Tuning a nanobody against an RpiR family regulator

The target is an RpiR family transcriptional regulator from Ligilactobacillus saerimneri, possibly just one domain of it, and the binder is a nanobody of 117 residues.

Target sequence: MNDQNIINVIYSKLAGMRPTDQKIAQVLLEDPTRAVDFTISQLARLATVSDASVTRFCKSLALTGFHQLKIELAKAANDQTNYYQQVNADNIQKSIG

Starting nanobody: QVQLVESGGGLVQAGGSLRLSCAASGITISNSGMAWYRQDPGKQRALVARILGPIAINYDDSVKGRFTISRDNAKNTVHLQMNSLKPEDTAVYYCNAIRIDNLPEYWGQGTQVTVSS

Folding the sequences together gives this model.
């Protein structure tokens, strides 16, 4: 079984991320289905970070950039193992703190 | 046309509480990133709290544990519960909205919060 879809990877790394990366991750986790359709500028604005910060975030996940992140989000949106999307927001907020 | 109308500001003694409200029209707040900013005289507006939904909620370090941002999607209203107020919380507070789908940004008129010692 492969539970390494990008949503699960983001959840697993969330507590250890730098604050800027946590802001980006939270926007993606809020609604991964909607996030599939973001431009880099939309994601950056919603997370209150720069476009460059989004690119760095992607590279920190071993992705080549934002285009690859969108591919991985789209894959995860169709994956039945995406149960982390159902985690209560309060629990996620407490874990990053 | 988009309108953000703040209310709930005023004068309060240190240690007290205020609840700011921002009533939105012309946008749906469930499709928007909602925030509260503050502005001190002669300075840039600074983020106090931001909410996109139940997961993406962020606070400036100076207000964590004291302020809570929330939204009431049914009333199209966002709130800032301000507890344990300090004189340094004195500022004009602005409601801010960014529509998720096309990113226009909107500002309210501001509401004064004054915390006396």

The site is mostly helical. It mixes greasy target residues (Val27, Leu29, Leu46, Ile92) with polar and charged ones (Gln26, Glu30, Arg34, Gln42, Arg45, Thr48), and the starting nanobody meets it mainly through its CDR2 and CDR3 loops. Numbering runs sequentially along each chain rather than following an antibody scheme.

Every structure and binding outcome here is computed, not measured. Each design mutates the working design, meaning the best so far, and is compared with it.

1. What does Ile57Leu do to binding? Result: Greatly reduced binding is predicted. The binder's Ile57, in CDR2, only grazes target Gln26 and Gln93, yet with leucine the complex cannot be modelled reliably. Such light contacts don't explain the loss; isoleucine's branching near the backbone may help shape the loop.

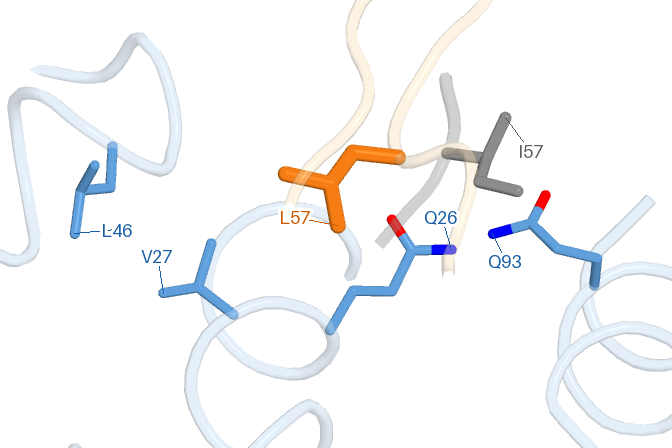
Ile57Leu overlaid on the earlier pose near target Gln26 and Gln93, with the old side chain gray, the new one orange and target residues blue. In every panel, a dashed line is a polar contact in that particular model; some don't hold up in repeat predictions, and the text doesn't count them.

2. Does Pro54Tyr + Ile98Trp gain or lose affinity? Result: It loses a great deal of predicted affinity. The binder's Pro54 (CDR2) brushes target Glu30, and its Ile98 (CDR3) brushes Arg45 and Leu46. With both replaced, no dependable binding arrangement emerges. The large rings may crowd the interface, but neither can be blamed individually.

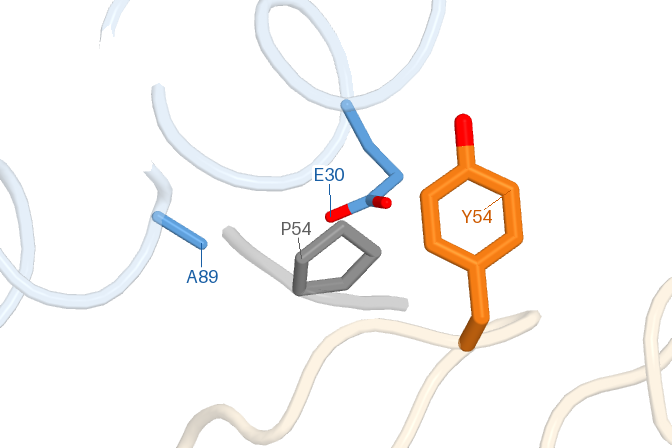
Pro54Tyr overlaid on the earlier pose beside target Glu30 and Ala89.

3. What should we expect from Arg50Met? Result: Probably much weaker binding. The binder's Arg50, in CDR2, hydrogen bonds to target Thr48 and the Leu46 backbone while resting against Ala47. Methionine is also long and flexible but cannot donate those bonds, which may be why its docking is uncertain.

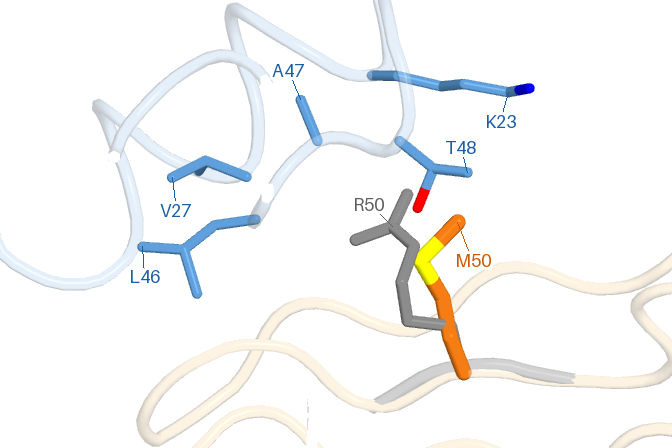
Arg50Met overlaid on the earlier pose near target Leu46, Ala47 and Thr48.

4. Is Pro54Gly a worse binder than the working design? Result: Yes, it is predicted to be far worse. Pro54 has little contact with target Glu30 to lose, yet the glycine variant finds no convincing position. Proline restricts the backbone and glycine frees it, so CDR2 may depend on that stiffness.

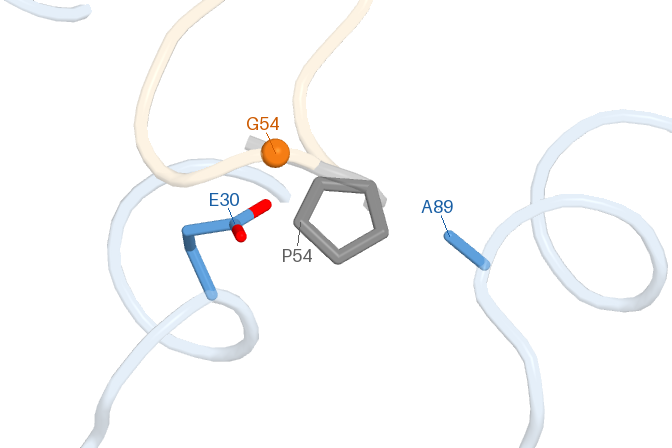
Pro54Gly overlaid on the earlier pose beside target Glu30 and Ala89.

5. Does Arg50Tyr + Asp101Arg reduce binding? Result: Yes, sharply, according to the prediction. The binder gives up the arginine that holds target Leu46, Ala47 and Thr48, while its Asp101, a CDR3 residue skimming Gln42, reverses charge. The resulting complex is too uncertain to interpret, and either mutation could be responsible.

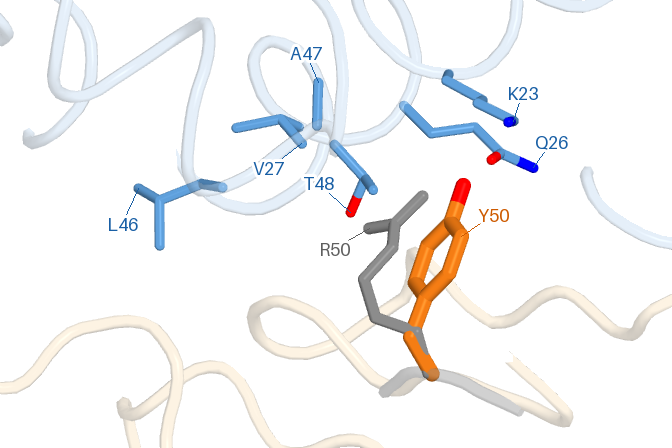
Arg50Tyr overlaid on the earlier pose near target Leu46, Ala47 and Thr48.

6. Can we order Ile55Leu + Asn58Glu without worrying about losing binding? Result: No, predicted binding drops steeply. In CDR2, Ile55 nestles among target Gln26, Leu29, Glu30, Ala89 and Ile92, with its backbone hydrogen bonded to Glu30 and Gln93. The binder's Asn58 hydrogen bonds to Gln26. The variant has no trustworthy placement, perhaps because one mutation reshapes a snug contact while the other adds negative charge.

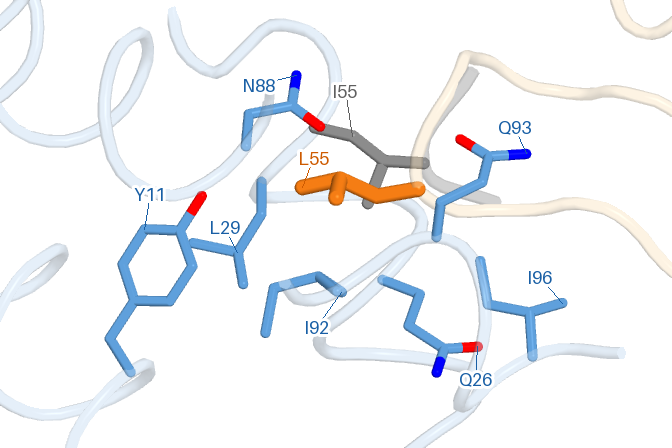
Ile55Leu among target Gln26, Leu29, Ile92 and Gln93.

7. What is the consequence of Asp101Tyr for binding? Result: Much reduced binding is expected. The binder's Asp101 makes only a glancing contact with target Gln42, so contacts don't explain why tyrosine leaves the docking unresolved. Aspartate may support the CDR3 turn or complement nearby target Arg45, roles that neither tyrosine nor the earlier arginine would be likely to fill.

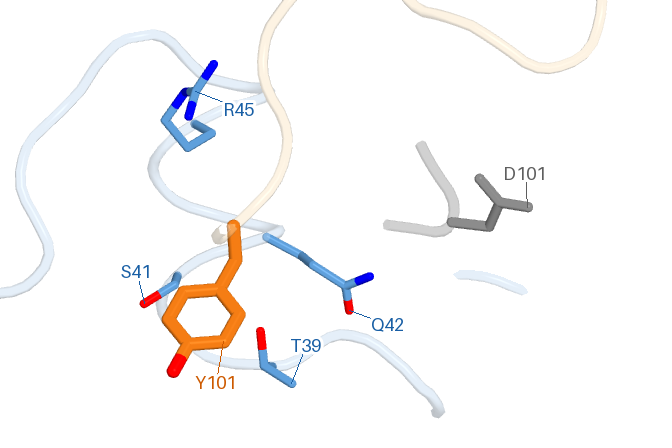
Asp101Tyr overlaid on the earlier pose near target Gln42 and Arg45.

8. Does affinity rise or fall with Pro54Phe + Asn58Tyr? Result: Predicted affinity falls a long way. Two aromatic rings enter CDR2, replacing the proline next to target Glu30 and the asparagine bonded to Gln26, and no credible complex results. This fits a need for proline at binder position 54, though the tyrosine could also contribute.

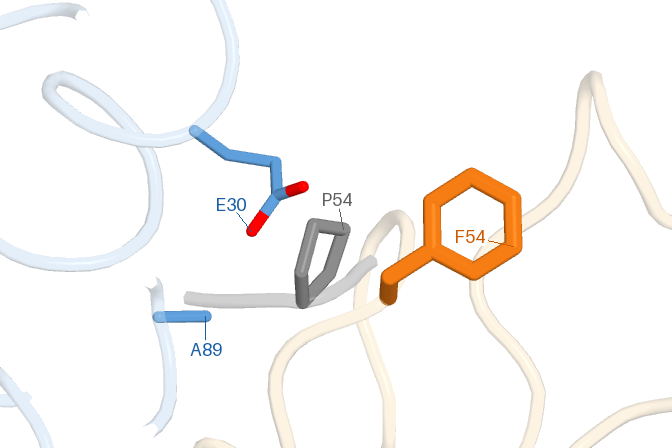
Pro54Phe overlaid on the earlier pose beside target Glu30 and Ala89.

9. How would Leu103Val affect the strength of binding? Result: It is expected to weaken it greatly. The binder's Leu103, in CDR3, lies against target Gln42 and Arg45, whose polar tips sit on hydrocarbon stems. With valine, the nanobody cannot be placed with any certainty. The shorter side chain may simply fail to reach those stems.

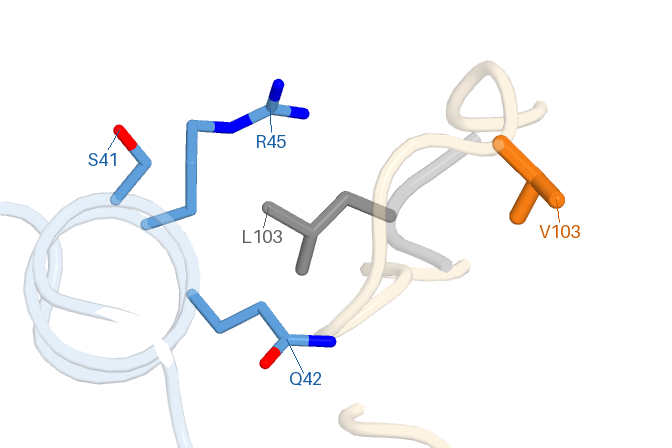
Leu103Val overlaid on the earlier pose near target Gln42 and Arg45.

10. Does Leu103His bind worse than the working design? Result: Yes, its modelled binding is far worse. Leucine's contact with target Gln42 and Arg45 gives way to an ill-defined complex. Histidine has more reach than valine but is flat and polar, suggesting that this position needs both length and a greasy surface.

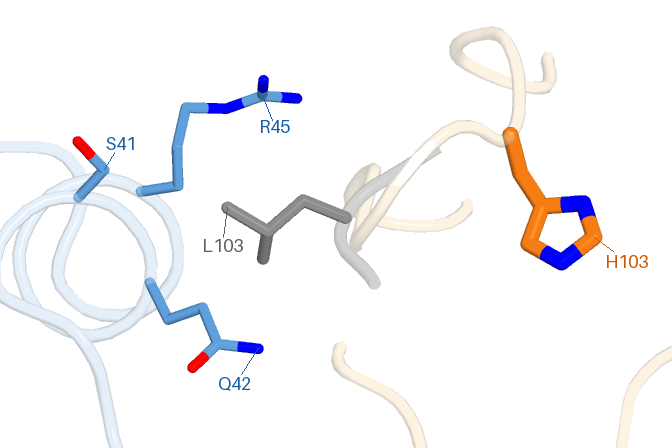
Leu103His overlaid on the earlier pose near target Gln42 and Arg45.

11. Is binding reduced by Asn31Trp + Ala56Tyr + Glu105Trp? Result: Yes, a large reduction is predicted. The binder's Asn31 (CDR1) just reaches target Arg34. Its Ala56 (CDR2) sits against Gln26 with a backbone hydrogen bond to Glu30, and its Glu105 (CDR3) forms a salt bridge with Arg45. The triple mutant has no reliable fit. Crowding and the lost charge pair are plausible causes that cannot be separated here.

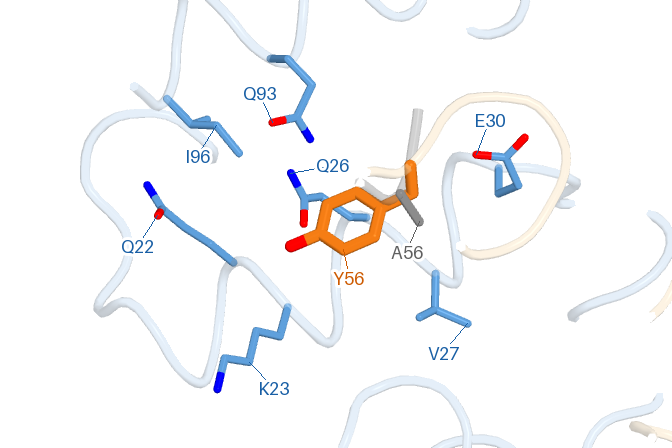
Ala56Tyr overlaid on the earlier pose near target Gln26, Val27 and Glu30.

12. Can we order Ile55Leu alone and keep our binding? Result: No, predicted binding drops, though less than in design 6. Leucine matches isoleucine in size but branches farther out, and its placement is again doubtful. The pocket around target Leu29, Ala89 and Ile92 seems to care about shape. The comparison also suggests that Asn58Glu adds a penalty in design 6.

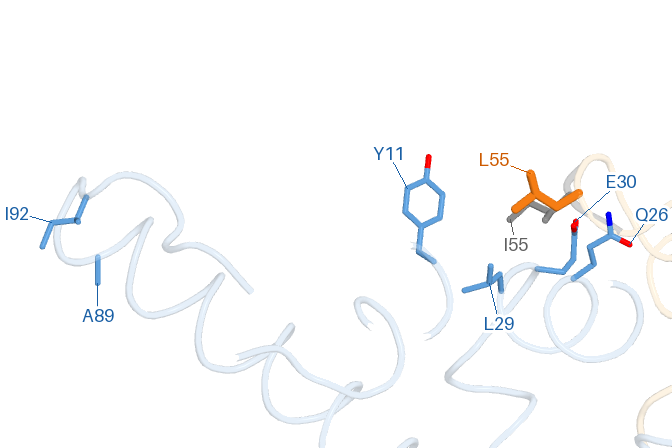
Ile55Leu among target Gln26, Leu29, Glu30, Ala89 and Ile92.

13. What happens to binding with Pro54Phe + Ile55Leu? Result: Heavily reduced binding is predicted. The proline beside target Glu30 and the isoleucine in the neighbouring pocket both go, and no clear binding mode remains. Since this fares worse than Ile55Leu alone, phenylalanine appears to carry its own cost, as expected if proline braces the loop.

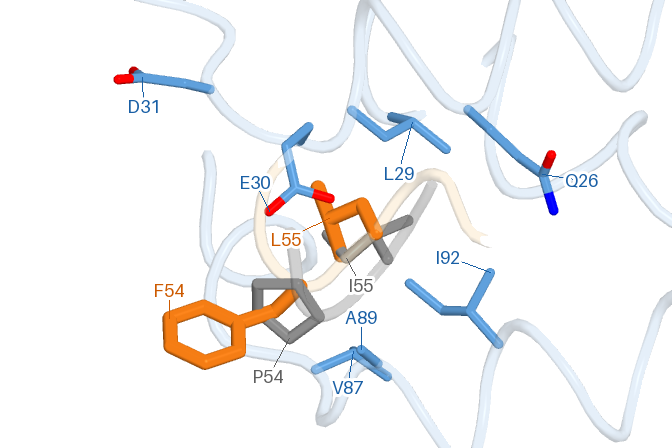
Pro54Phe + Ile55Leu overlaid on the earlier pose near target Leu29, Glu30, Ala89 and Ile92.

14. Does Leu103Met gain or lose affinity? Result: It gains a great deal of predicted affinity. Methionine keeps leucine's contacts with target Gln42 and Arg45, reaches Leu46 as well, and hydrogen bonds to Arg45 through its backbone. Over in CDR2, the binder's Ile55 gains a backbone hydrogen bond to target Gln26. A long, flexible, nonpolar chain plausibly settles where short valine and polar histidine cannot. This becomes the working design.

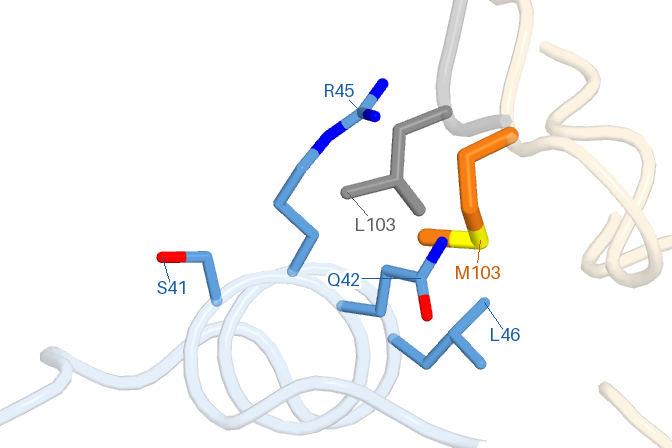
Leu103Met beside target Gln42, Arg45 and Leu46.

15. What would we expect Arg50His to do to binding? Result: Probably weaken it severely. In the working design, the binder's Arg50 hydrogen bonds to target Thr48, and with histidine the model cannot settle on a complex. Like methionine and tyrosine, histidine may be unable to supply a long, positively charged hydrogen bond donor to this patch. Arg50 stays in the working design.

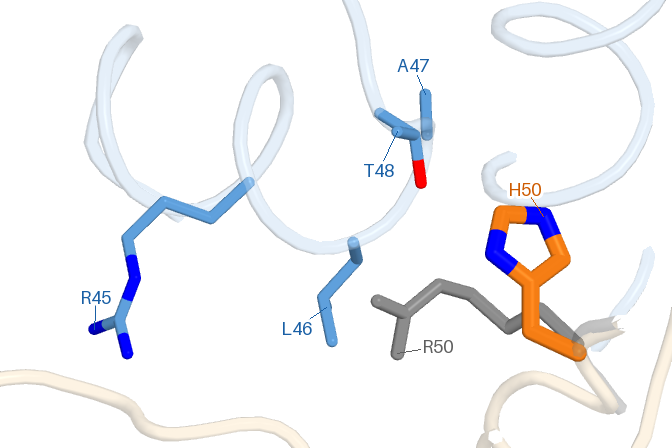
Arg50His overlaid on the earlier pose near target Leu46, Ala47 and Thr48.

16. Is Gly33Lys + Arg50His worse than the working design? Result: No, it is predicted to be better. The binder's Gly33, in CDR1, has no lasting target contact, whereas lysine lies along target Leu46 and hydrogen bonds to Thr48 and the Arg45 backbone. His50 keeps a bond to Thr48 and meets Ala47. Elsewhere, binder Leu52 trades target Leu46 for Glu30, binder Ala56 picks up Val27, and binder Met103 loses its packing against Arg45. Only Lys33 separates this from design 15, so it accounts for the rescue, perhaps by taking over arginine's role. Whether His50 itself helps is untested. Both mutations join the working design.

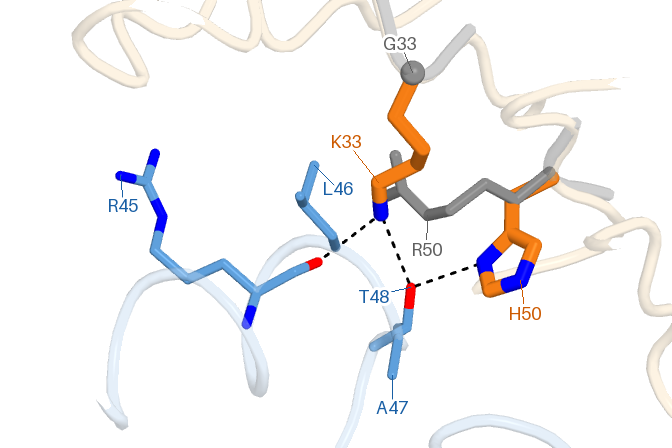
Gly33Lys + Arg50His beside target Arg45, Leu46, Ala47 and Thr48.

17. Does Asn58Ala + Arg99Asn + Ile100Leu reduce binding? Result: No, it increases predicted binding. Binder position 58 gives up its hydrogen bond to target Gln26 but keeps a contact with Lys23, which the binder's His50 now touches too. In CDR3, position 99 makes no sustained contact before or after, while position 100 keeps target Arg34 and exchanges Phe38 for Leu46. No single mutation can take the credit, but Asn58's bond looks dispensable, so the earlier glutamate and tyrosine may have suffered from size or charge. All three are carried forward.

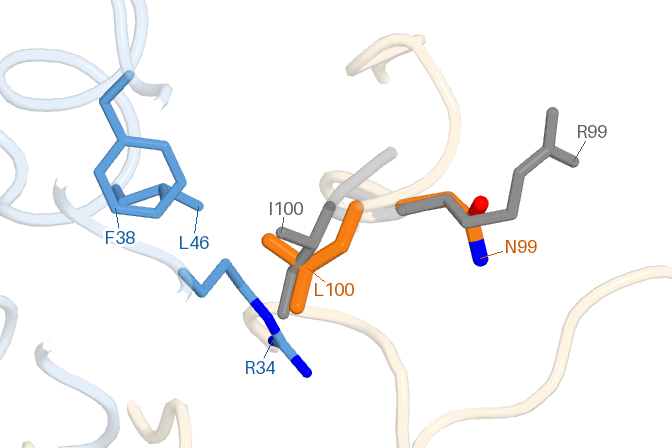
Ile100Leu and Arg99Asn with target Arg34, Phe38 and Leu46.

Design 17 is the best overall, carrying Gly33Lys + Arg50His + Asn58Ala + Arg99Asn + Ile100Leu + Leu103Met. It is predicted to bind far better than the starting nanobody, with a confidently modelled interface.

Final nanobody: QVQLVESGGGLVQAGGSLRLSCAASGITISNSKMAWYRQDPGKQRALVAHILGPIAIAYDDSVKGRFTISRDNAKNTVHLQMNSLKPEDTAVYYCNAINLDNMPEYWGQGTQVTVSS

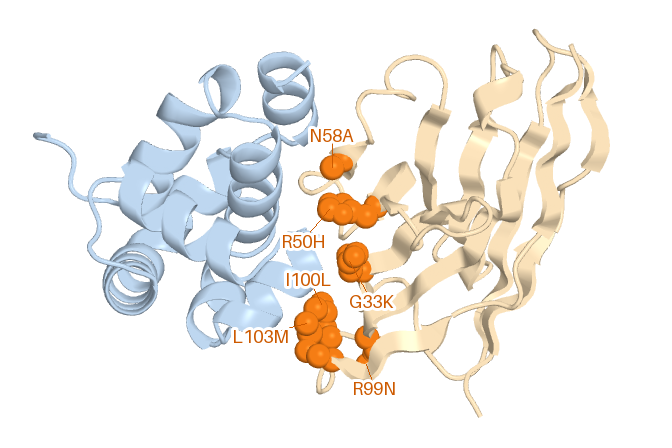
The whole final complex, with the target pale blue, the binder pale orange and side chains that differ from the start as orange spheres.

So what does this target want? The predictions favor a CDR2 that keeps its shape: proline at binder position 54, isoleucine at 55 in the pocket by target Leu29 and Ile92, and isoleucine at 57. The backbone of binder residues 55 to 57 supplies hydrogen bonds to target Gln26, Glu30 and Gln93, while small alanines fit at 56 and 58.

Around target Arg45 to Thr48, the predictions favor a long, positively charged hydrogen bond donor, either Arg50 or, better, Lys33 paired with His50. In CDR3 they favor flexible, nonpolar methionine at 103 against target Gln42 and Leu46, and they accommodate leucine at 100 against Arg34 and Leu46.

They argue against removing Arg50 without a replacement donor, putting valine or histidine at 103, or assuming that leucine can stand in for isoleucine in CDR2. Light contact is no sign that a position is free to change, as Pro54, Ile57 and Asp101 show, and every design that introduces phenylalanine, tyrosine or tryptophan is predicted to bind far worse.